Designing a minibinder for an ascorbate-specific PTS system EIIA component

The target is the ascorbate-specific PTS system EIIA component from Bacillales.

Target sequence: MGLIEFTTKNVELQVDAKDWEEAVRKSVSILEKNNHVNTEYVEHIIQNIDEYGPYILIHPGLAIPHSRPENGVNRIGFSLLTLSTPVYFSGSDNSVEVLISFSAVDNRNHLEIIKMIVDIVEHGLIEKLPDVHSIHELNELMEEVTFSE

Starting binder: MKKKKILTKEELQEIEEEVYKKYKEKYGEEKASDAKPIFRFFSAYNNNGYPDKNAIDSVDVFKIYMELGFFDEEQVEIAEAFIEKVEEREKQ

Modelled complex:
Amino acid sequence: MGLIEFTTKNVELQVDAKDWEEAVRKSVSILEKNNHVNTEYVEHIIQNIDEYGPYILIHPGLAIPHSRPENGVNRIGFSLLTLSTPVYFSGSDNSVEVLISFSAVDNRNHLEIIKMIVDIVEHGLIEKLPDVHSIHELNELMEEVTFSE
Amino acid sequence: MKKKKILTKEELQEIEEEVYKKYKEKYGEEKASDAKPIFRFFSAYNNNGYPDKNAIDSVDVFKIYMELGFFDEEQVEIAEAFIEKVEEREKQ
């Protein structure tokens, strides 16, 4: 995971959300608080999902909220949010418990971020993250992944 | 929609390898290696989209990524090659 750093500034664990839209808004709000994106960013993400469907679903249990750099990105950012209770997107049999929101400033950043997310998926971490309750536990789990780079 | 064959994970993996092999033959090993991240992205999604069909299948997601401008020119070429082969097999 060499490029992803999760700290108390960009991680929220065991969060309540009543539906997928609230989950997405809460995950992206972490980027907003850290000034990685402005408030229009999440509105573009929601609009894309409404128009095209849930393109942010890439793996059972995982959503990756993101949009284009011109839709309000200030700088590269990442957030991790885990849910206490899964949410569902319309028409999907797969629930979501983990949201990794990100902002990219160009296509190269976008690709680099996707590489890191795919590494998380390939190491089976998405299945383990819902059971993590502290930053300490999260850091121990993520140390296992840095070995594979 | 009603007449679509649902491809297995193995069939999707075969298509991924076929597209990769042809891309490597056309552009060489170094350029194919640089393109590996988009192939890994496809593989992550395809492994999780079948047989428990998502609301949007992998081909539709890749088309959305192209329409929203997330792929550069080379990635569009790869995605179009993948989509073409999937759609060909789905018609059988």

Every structure and binding effect described here is a computer prediction, not a measurement.

1. The first mutant changes binder Phe41 to Leu and Ala55 to Pro. Phe41 rests against target Ile114, and Ala55 against target Ser92. Predicted binding improves greatly over the starting design, making this the current lead. Leu41 still meets target Ile114, while Pro55 reaches target Pro54, Gly91 and Ser92. Binder Asp34 gains a salt bridge to target Arg108. Proline may stiffen its loop while adding contact, but the two mutations share the credit.

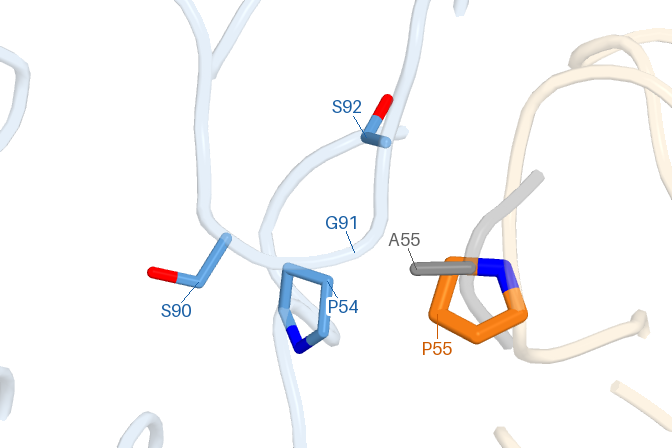
Ala55 to Pro near target Pro54, Gly91 and Ser92, with the old side chain gray, the new one orange and target residues blue. Dashes in these pictures mark polar contacts in a single prediction; the description keeps to bonds found in a majority of the models.

2. Next come Ile64 to Ala, Glu67 to Lys and Phe70 to Gly. Ile64 contacts target Tyr52 and Tyr55, Glu67 contacts target Tyr52, and Phe70 covers target His66, Ser67, Arg68 and His110. I'd call this mutant a predicted loser against the current lead. The binder shifts, and although Lys67 still meets target Tyr52, Ala64 and Gly70 only graze the surface. Removing two large hydrophobic side chains probably leaves too little packing.

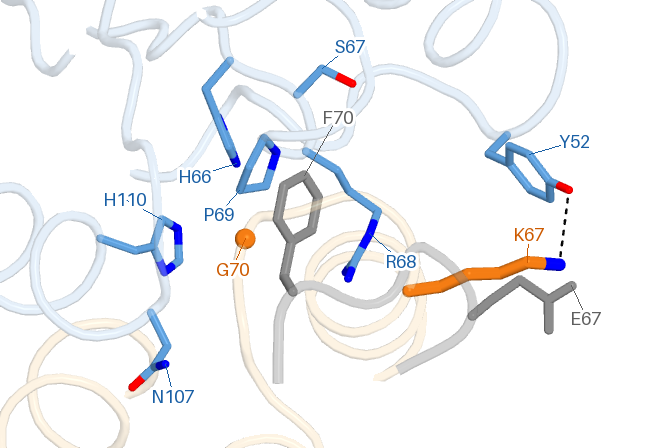
Phe70 to Gly and Glu67 to Lys, with target Tyr52, His66, Arg68 and His110.

3. This mutant carries Asn54 to Asp and Leu68 to Lys. Asn54 hydrogen-bonds to target Ser92, and Leu68 lies against target Asn48 and Tyr52. It is expected to bind far less strongly than the current lead. No reliable bound arrangement emerges, so new contacts cannot be read. A charge replacing leucine's nonpolar packing could be costly, as could the new charge at 54.

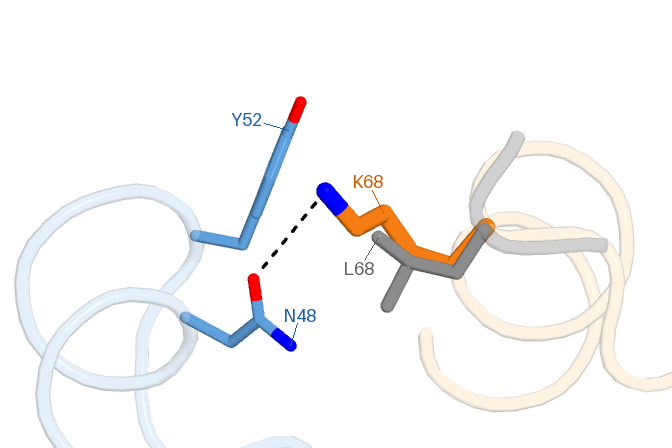
Leu68 to Lys beside target Asn48 and Tyr52.

4. Asn54 to Gln, Pro55 to Gln and Phe71 to Ala are combined. Asn54 bonds to target Ser92, Pro55 sits against target Pro54, Gly91 and Ser92, and Phe71 brushes target Asn107. Modelled binding deteriorates sharply, and the binder cannot be placed with confidence. Losing proline may loosen the loop, though the other mutations could matter as much.

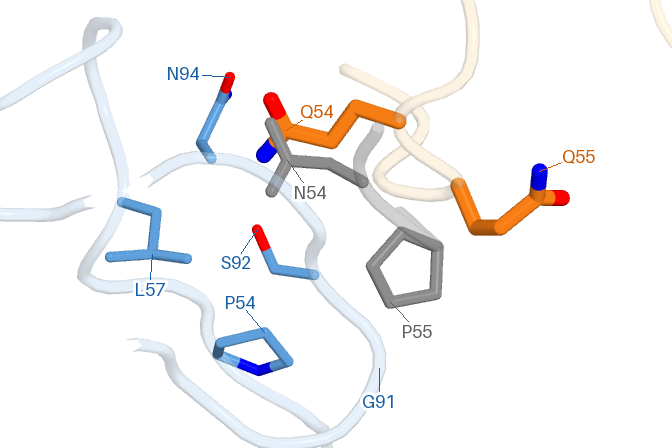
Asn54 to Gln and Pro55 to Gln, overlaid on the earlier design's pose near target Pro54, Gly91 and Ser92.

5. Here the mutations are Lys53 to Ile and Leu68 to Met. Lys53 touches target Asp93 and Asn94, and its backbone hydrogen-bonds to target Ser92 and Asp93. Leu68 meets target Asn48 and Tyr52. I'd rate the pair a predicted loss for binding. Ile53 contacts only target Asn94, through packing and a backbone bond, while Met68 adds target Tyr55. Isoleucine may suit this polar target loop less well than lysine.

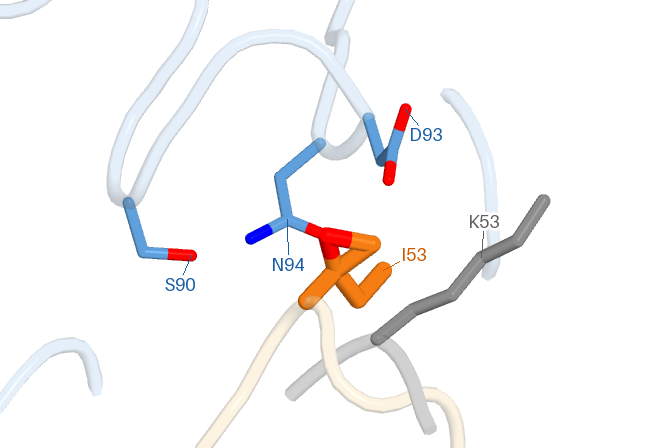
Lys53 to Ile beside target Ser90, Asp93 and Asn94.

6. The next pair is Tyr45 to Phe and Ile64 to Leu. Tyr45 hydrogen-bonds to the backbone of target Tyr55 and packs against that residue, Leu57 and Ile58. Ile64 touches target Tyr52 and Tyr55. The mutant is computed to bind much more weakly than the current lead. The binder moves, with Phe45 keeping only target Ile58 and Leu64 only target Tyr52. Both the missing hydroxyl and the altered branching may disturb the fit around target Tyr55.

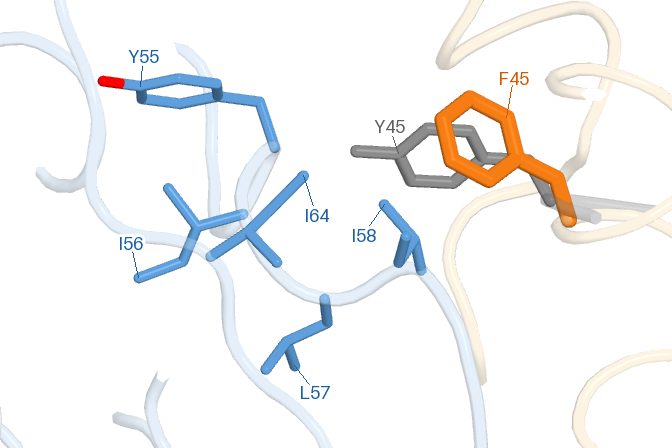
Tyr45 to Phe, with target Tyr55, Leu57 and Ile58.

7. Leu41 to Phe restores a starting residue, alongside Phe71 to Ser. Leu41 contacts target Ile114, while Phe71 only skims target Asn107. Predicted binding falls steeply, with no dependable pose. The starting design docks with Phe41, so suspicion also falls on Ser71. Phe71 may support the binder's own structure, which would fit mutant 4.

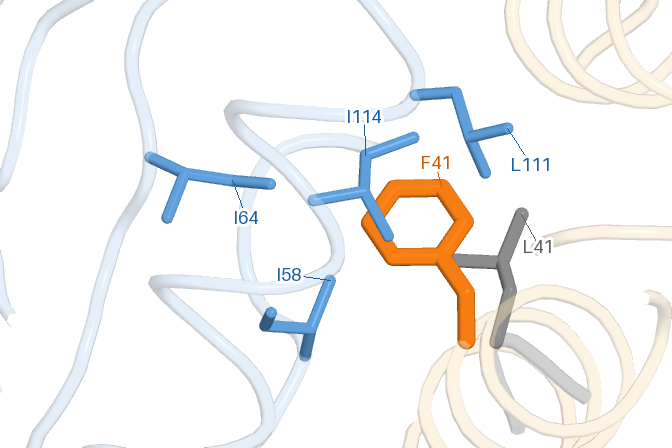
Leu41 to Phe among target Ile58, Leu111 and Ile114.

8. This mutant introduces Ile38 to Arg, Tyr45 to Gln and Gly69 to Ala. Ile38 touches target Leu111, Tyr45 engages target Tyr55, Leu57 and Ile58, and the Gly69 backbone bonds to target Arg68. I'd call it a heavy loser in the predictions, and its placement is uncertain. Arginine and glutamine plausibly make poor partners for these nonpolar surfaces, but no single cause is isolated.

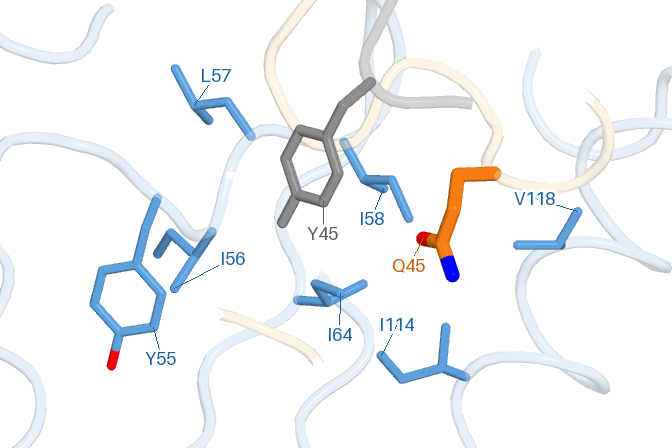
Tyr45 to Gln, overlaid on the earlier design's pose near target Tyr55, Leu57 and Ile58.

9. Now Arg40 to Pro joins Glu67 to Asn and Phe70 to Trp. Arg40 touches target Val118 and forms salt bridges with target Asp119 and Glu122. Glu67 meets target Tyr52, and Phe70 spans target His66 to Arg68, plus His110. Expected binding is far weaker than the current lead's. Pro40 touches only target Lys115, Asn67 has no lasting contact, and Trp70 adds target Tyr55 and Asn107. The lost salt bridges and a proline within a helix probably outweigh those additions.

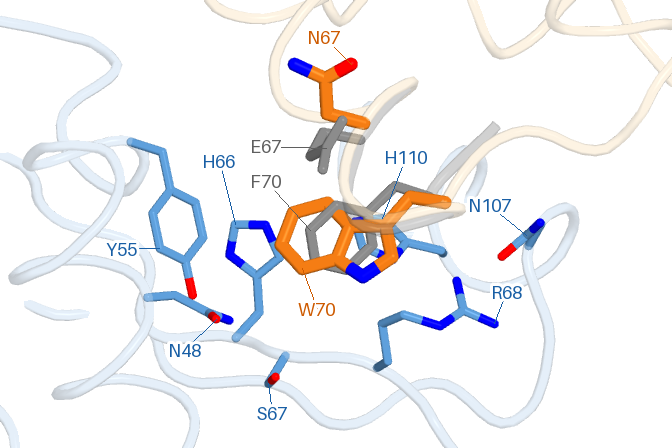
Phe70 to Trp and Glu67 to Asn, with target Tyr55, His66, Arg68 and His110.

10. The mutations are Ala44 to Ile, Ser58 to Ala and Gly69 to Met. Ala44 touches target Ile58, Ser58 has no consistent partner, and the Gly69 backbone bonds to target Arg68. Predicted binding improves, and this mutant becomes the current lead. In a shifted pose, Ile44 meets target Val118, Val121 and Glu122, Met69 meets target His66 and His110, and Ala58 makes no stable contact. Binder Glu30 gains a salt bridge to target Arg108. The added nonpolar packing may more than offset binder Tyr45 losing its hold on target Tyr55 and Leu57.

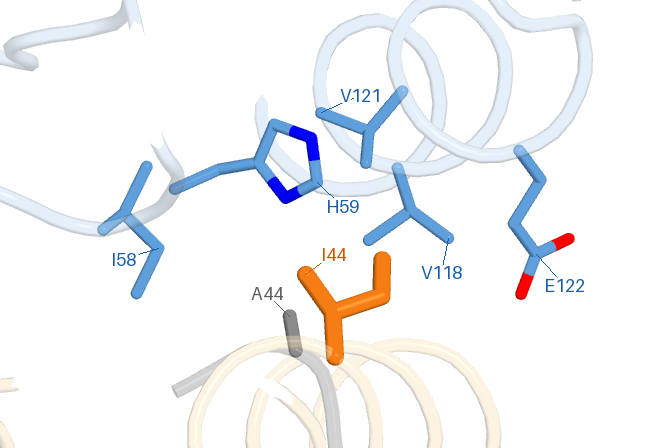
Ala44 to Ile, with target Ile58, Val118, Val121 and Glu122.

11. Pro55 to Val, Glu67 to Lys and Leu68 to Ile follow. Pro55 now touches target Pro54 and Ser92, Glu67 forms a salt bridge and a backbone bond with target Arg68, and Leu68 meets target Tyr55 and Arg68. I'd judge this a large predicted setback. Val55 loses steady contact, Lys67 hardly reaches target Arg68, and Ile68 lies against target Tyr52 and Tyr55. Losing the proline's packing is one plausible cause.

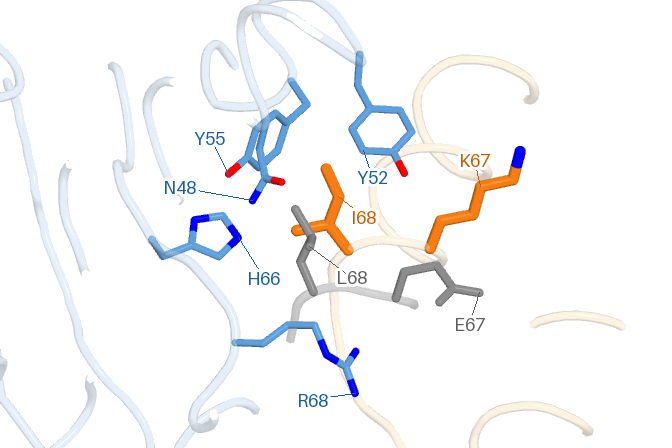
Leu68 to Ile and Glu67 to Lys near target Tyr52, Tyr55 and Arg68.

12. Glu67 to Lys returns, this time with Asp72 to Thr. Glu67 pairs with target Arg68, and Asp72 hydrogen-bonds to target Asn107. The mutant is predicted to bind more strongly and takes over as the current lead. Lys67 just grazes target Tyr52 and Arg68, Thr72 packs against target Asn107, and the backbone of binder Met69 bonds to target Arg68. These contacts do not clearly explain the gain. The salt bridge appears dispensable, which points toward Val55 or Ile68 as the trouble in mutant 11.

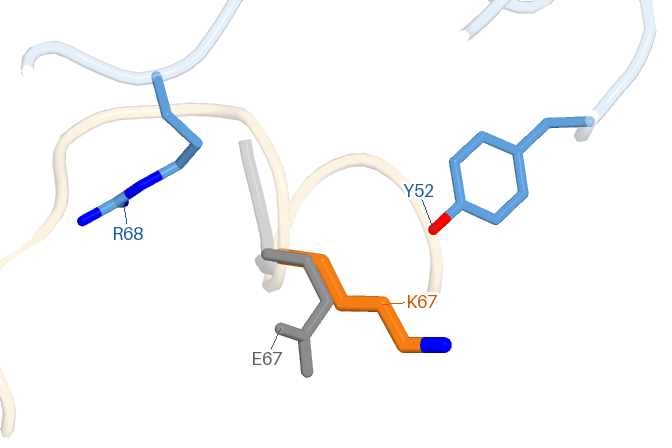
Glu67 to Lys beside target Tyr52 and Arg68.

13. This mutant has Lys9 to Asp, Glu16 to Asp and Asp52 to Asn. Lys9 and Glu16 have no regular target partners, and Asp52 brushes target Asp93. Computed binding deteriorates versus the current lead. None of the new residues holds a contact, while binder Pro55 loses target Leu57 and binder Val61 loses target Tyr55. The effect may be indirect, since aspartate is a poor helix former and both 9 and 16 lie in the first helix.

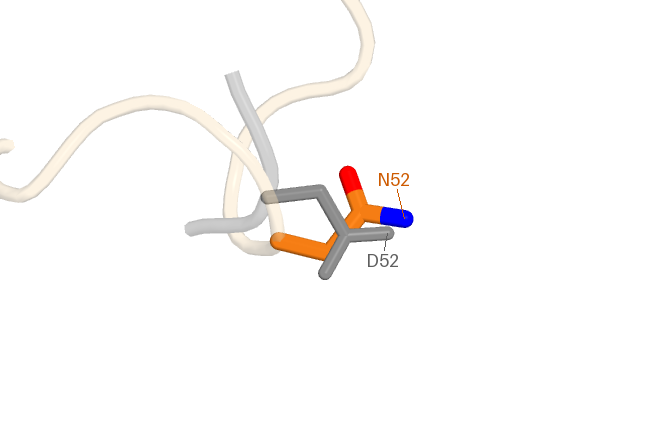
Asp52 to Asn, with no target residue near enough to draw.

14. Pro37 to Ile, Ile64 to Leu and Phe70 to Tyr are tested together. Pro37 touches target Lys115, and Ile64 target Tyr52 and Tyr55. Phe70 now nestles against target Pro69, Ala104 through Asn107, and His110. I'd call the mutant a loser by a wide predicted margin. Ile37 adds target Leu111 and Leu64 keeps both tyrosines, but Tyr70 loses target Ala104, Val105 and a backbone bond to Asn107. Its hydroxyl may not fit, although Leu64 also appears in mutant 6.

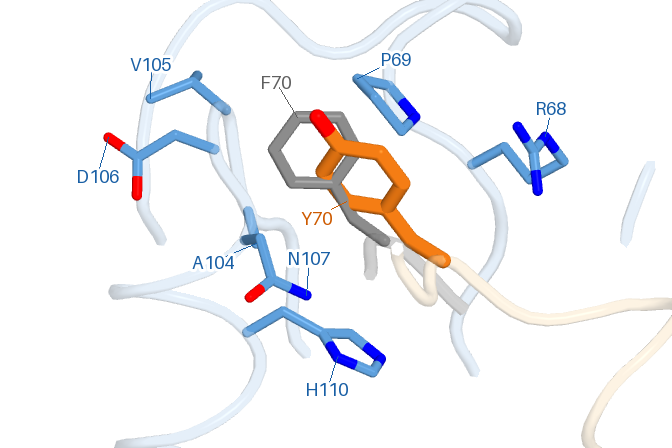
Phe70 to Tyr among target Pro69, Ala104, Val105, Asn107 and His110.

15. Here Lys53 to Leu accompanies Pro55 to Ile and Met69 to Arg. Lys53 contacts target Pro60 and Asn94, Pro55 target Pro54 and Leu57, and Met69 target His66 and Arg68. The mutant is expected to bind far less strongly, and no trustworthy complex emerges. Arg69 could be repelled by target Arg68, and the other mutations revisit positions where replacements have accompanied predicted losses.

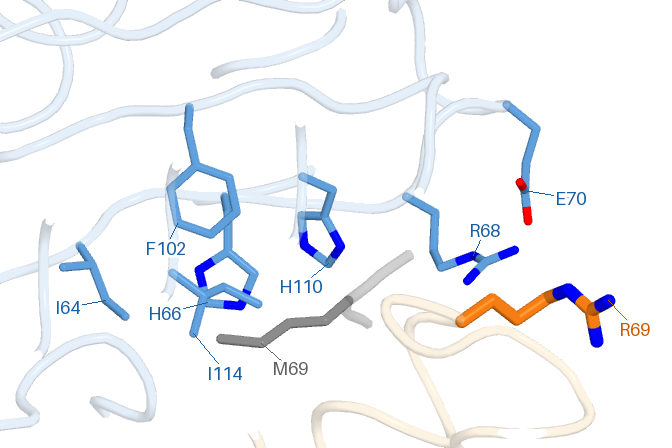
Met69 to Arg, overlaid on the earlier design's pose near target His66, Arg68 and His110.

The best design is mutant 12, which also carries the mutations of mutants 1 and 10. Its modelled interface is confident, and it is predicted to bind far better than the start.

Final binder: MKKKKILTKEELQEIEEEVYKKYKEKYGEEKASDAKPIFRLFSIYNNNGYPDKNPIDAVDVFKIYMKLMFFTEEQVEIAEAFIEKVEEREKQ

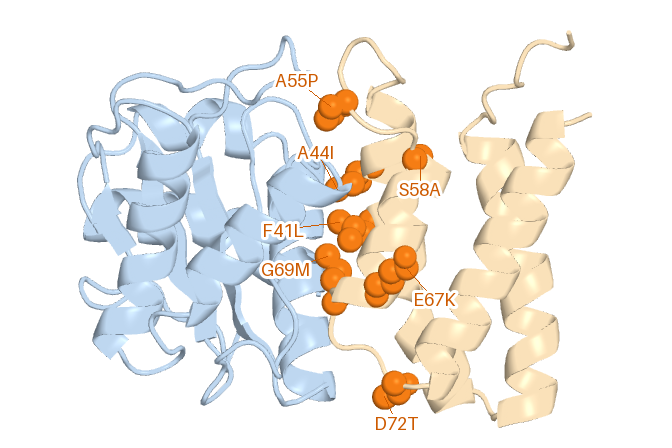
The final complex, with the target pale blue, the binder pale orange and side chains that differ from the start as orange spheres.

Because the mutations come in groups, preferences at single positions remain inferences. Along the target's helix, the predictions favor nonpolar packing flanked by complementary charges. Binder Leu41 and Ile44 cover target Val118, with Ile44 extending to Val121. Binder Arg40 pairs with target Asp119 and Glu122, and binder Glu30 and Asp34 with target Arg108.

Around target Tyr52, Pro54, Tyr55 and Ile58, they favor proline at binder position 55, tyrosines at 45 and 65, isoleucine at 64 and leucine at 68. Binder Met69 suits target His66, Phe70 fits between target Pro69, Ala104 and His110, and Phe71 meets target His110 and Ile114. Binder Lys53 bonds through its backbone to target Asn94, and Lys67 with Thr72 is favored as a pair.

The predictions argue against replacing binder Pro55, shrinking Phe71, putting proline at 40 or placing charges at the packing positions 38, 68 and 69. Even conservative swaps at 45, 64, 68 and 70 appear only in mutants with weaker predicted binding, so exact shape seems to matter as much as hydrophobicity.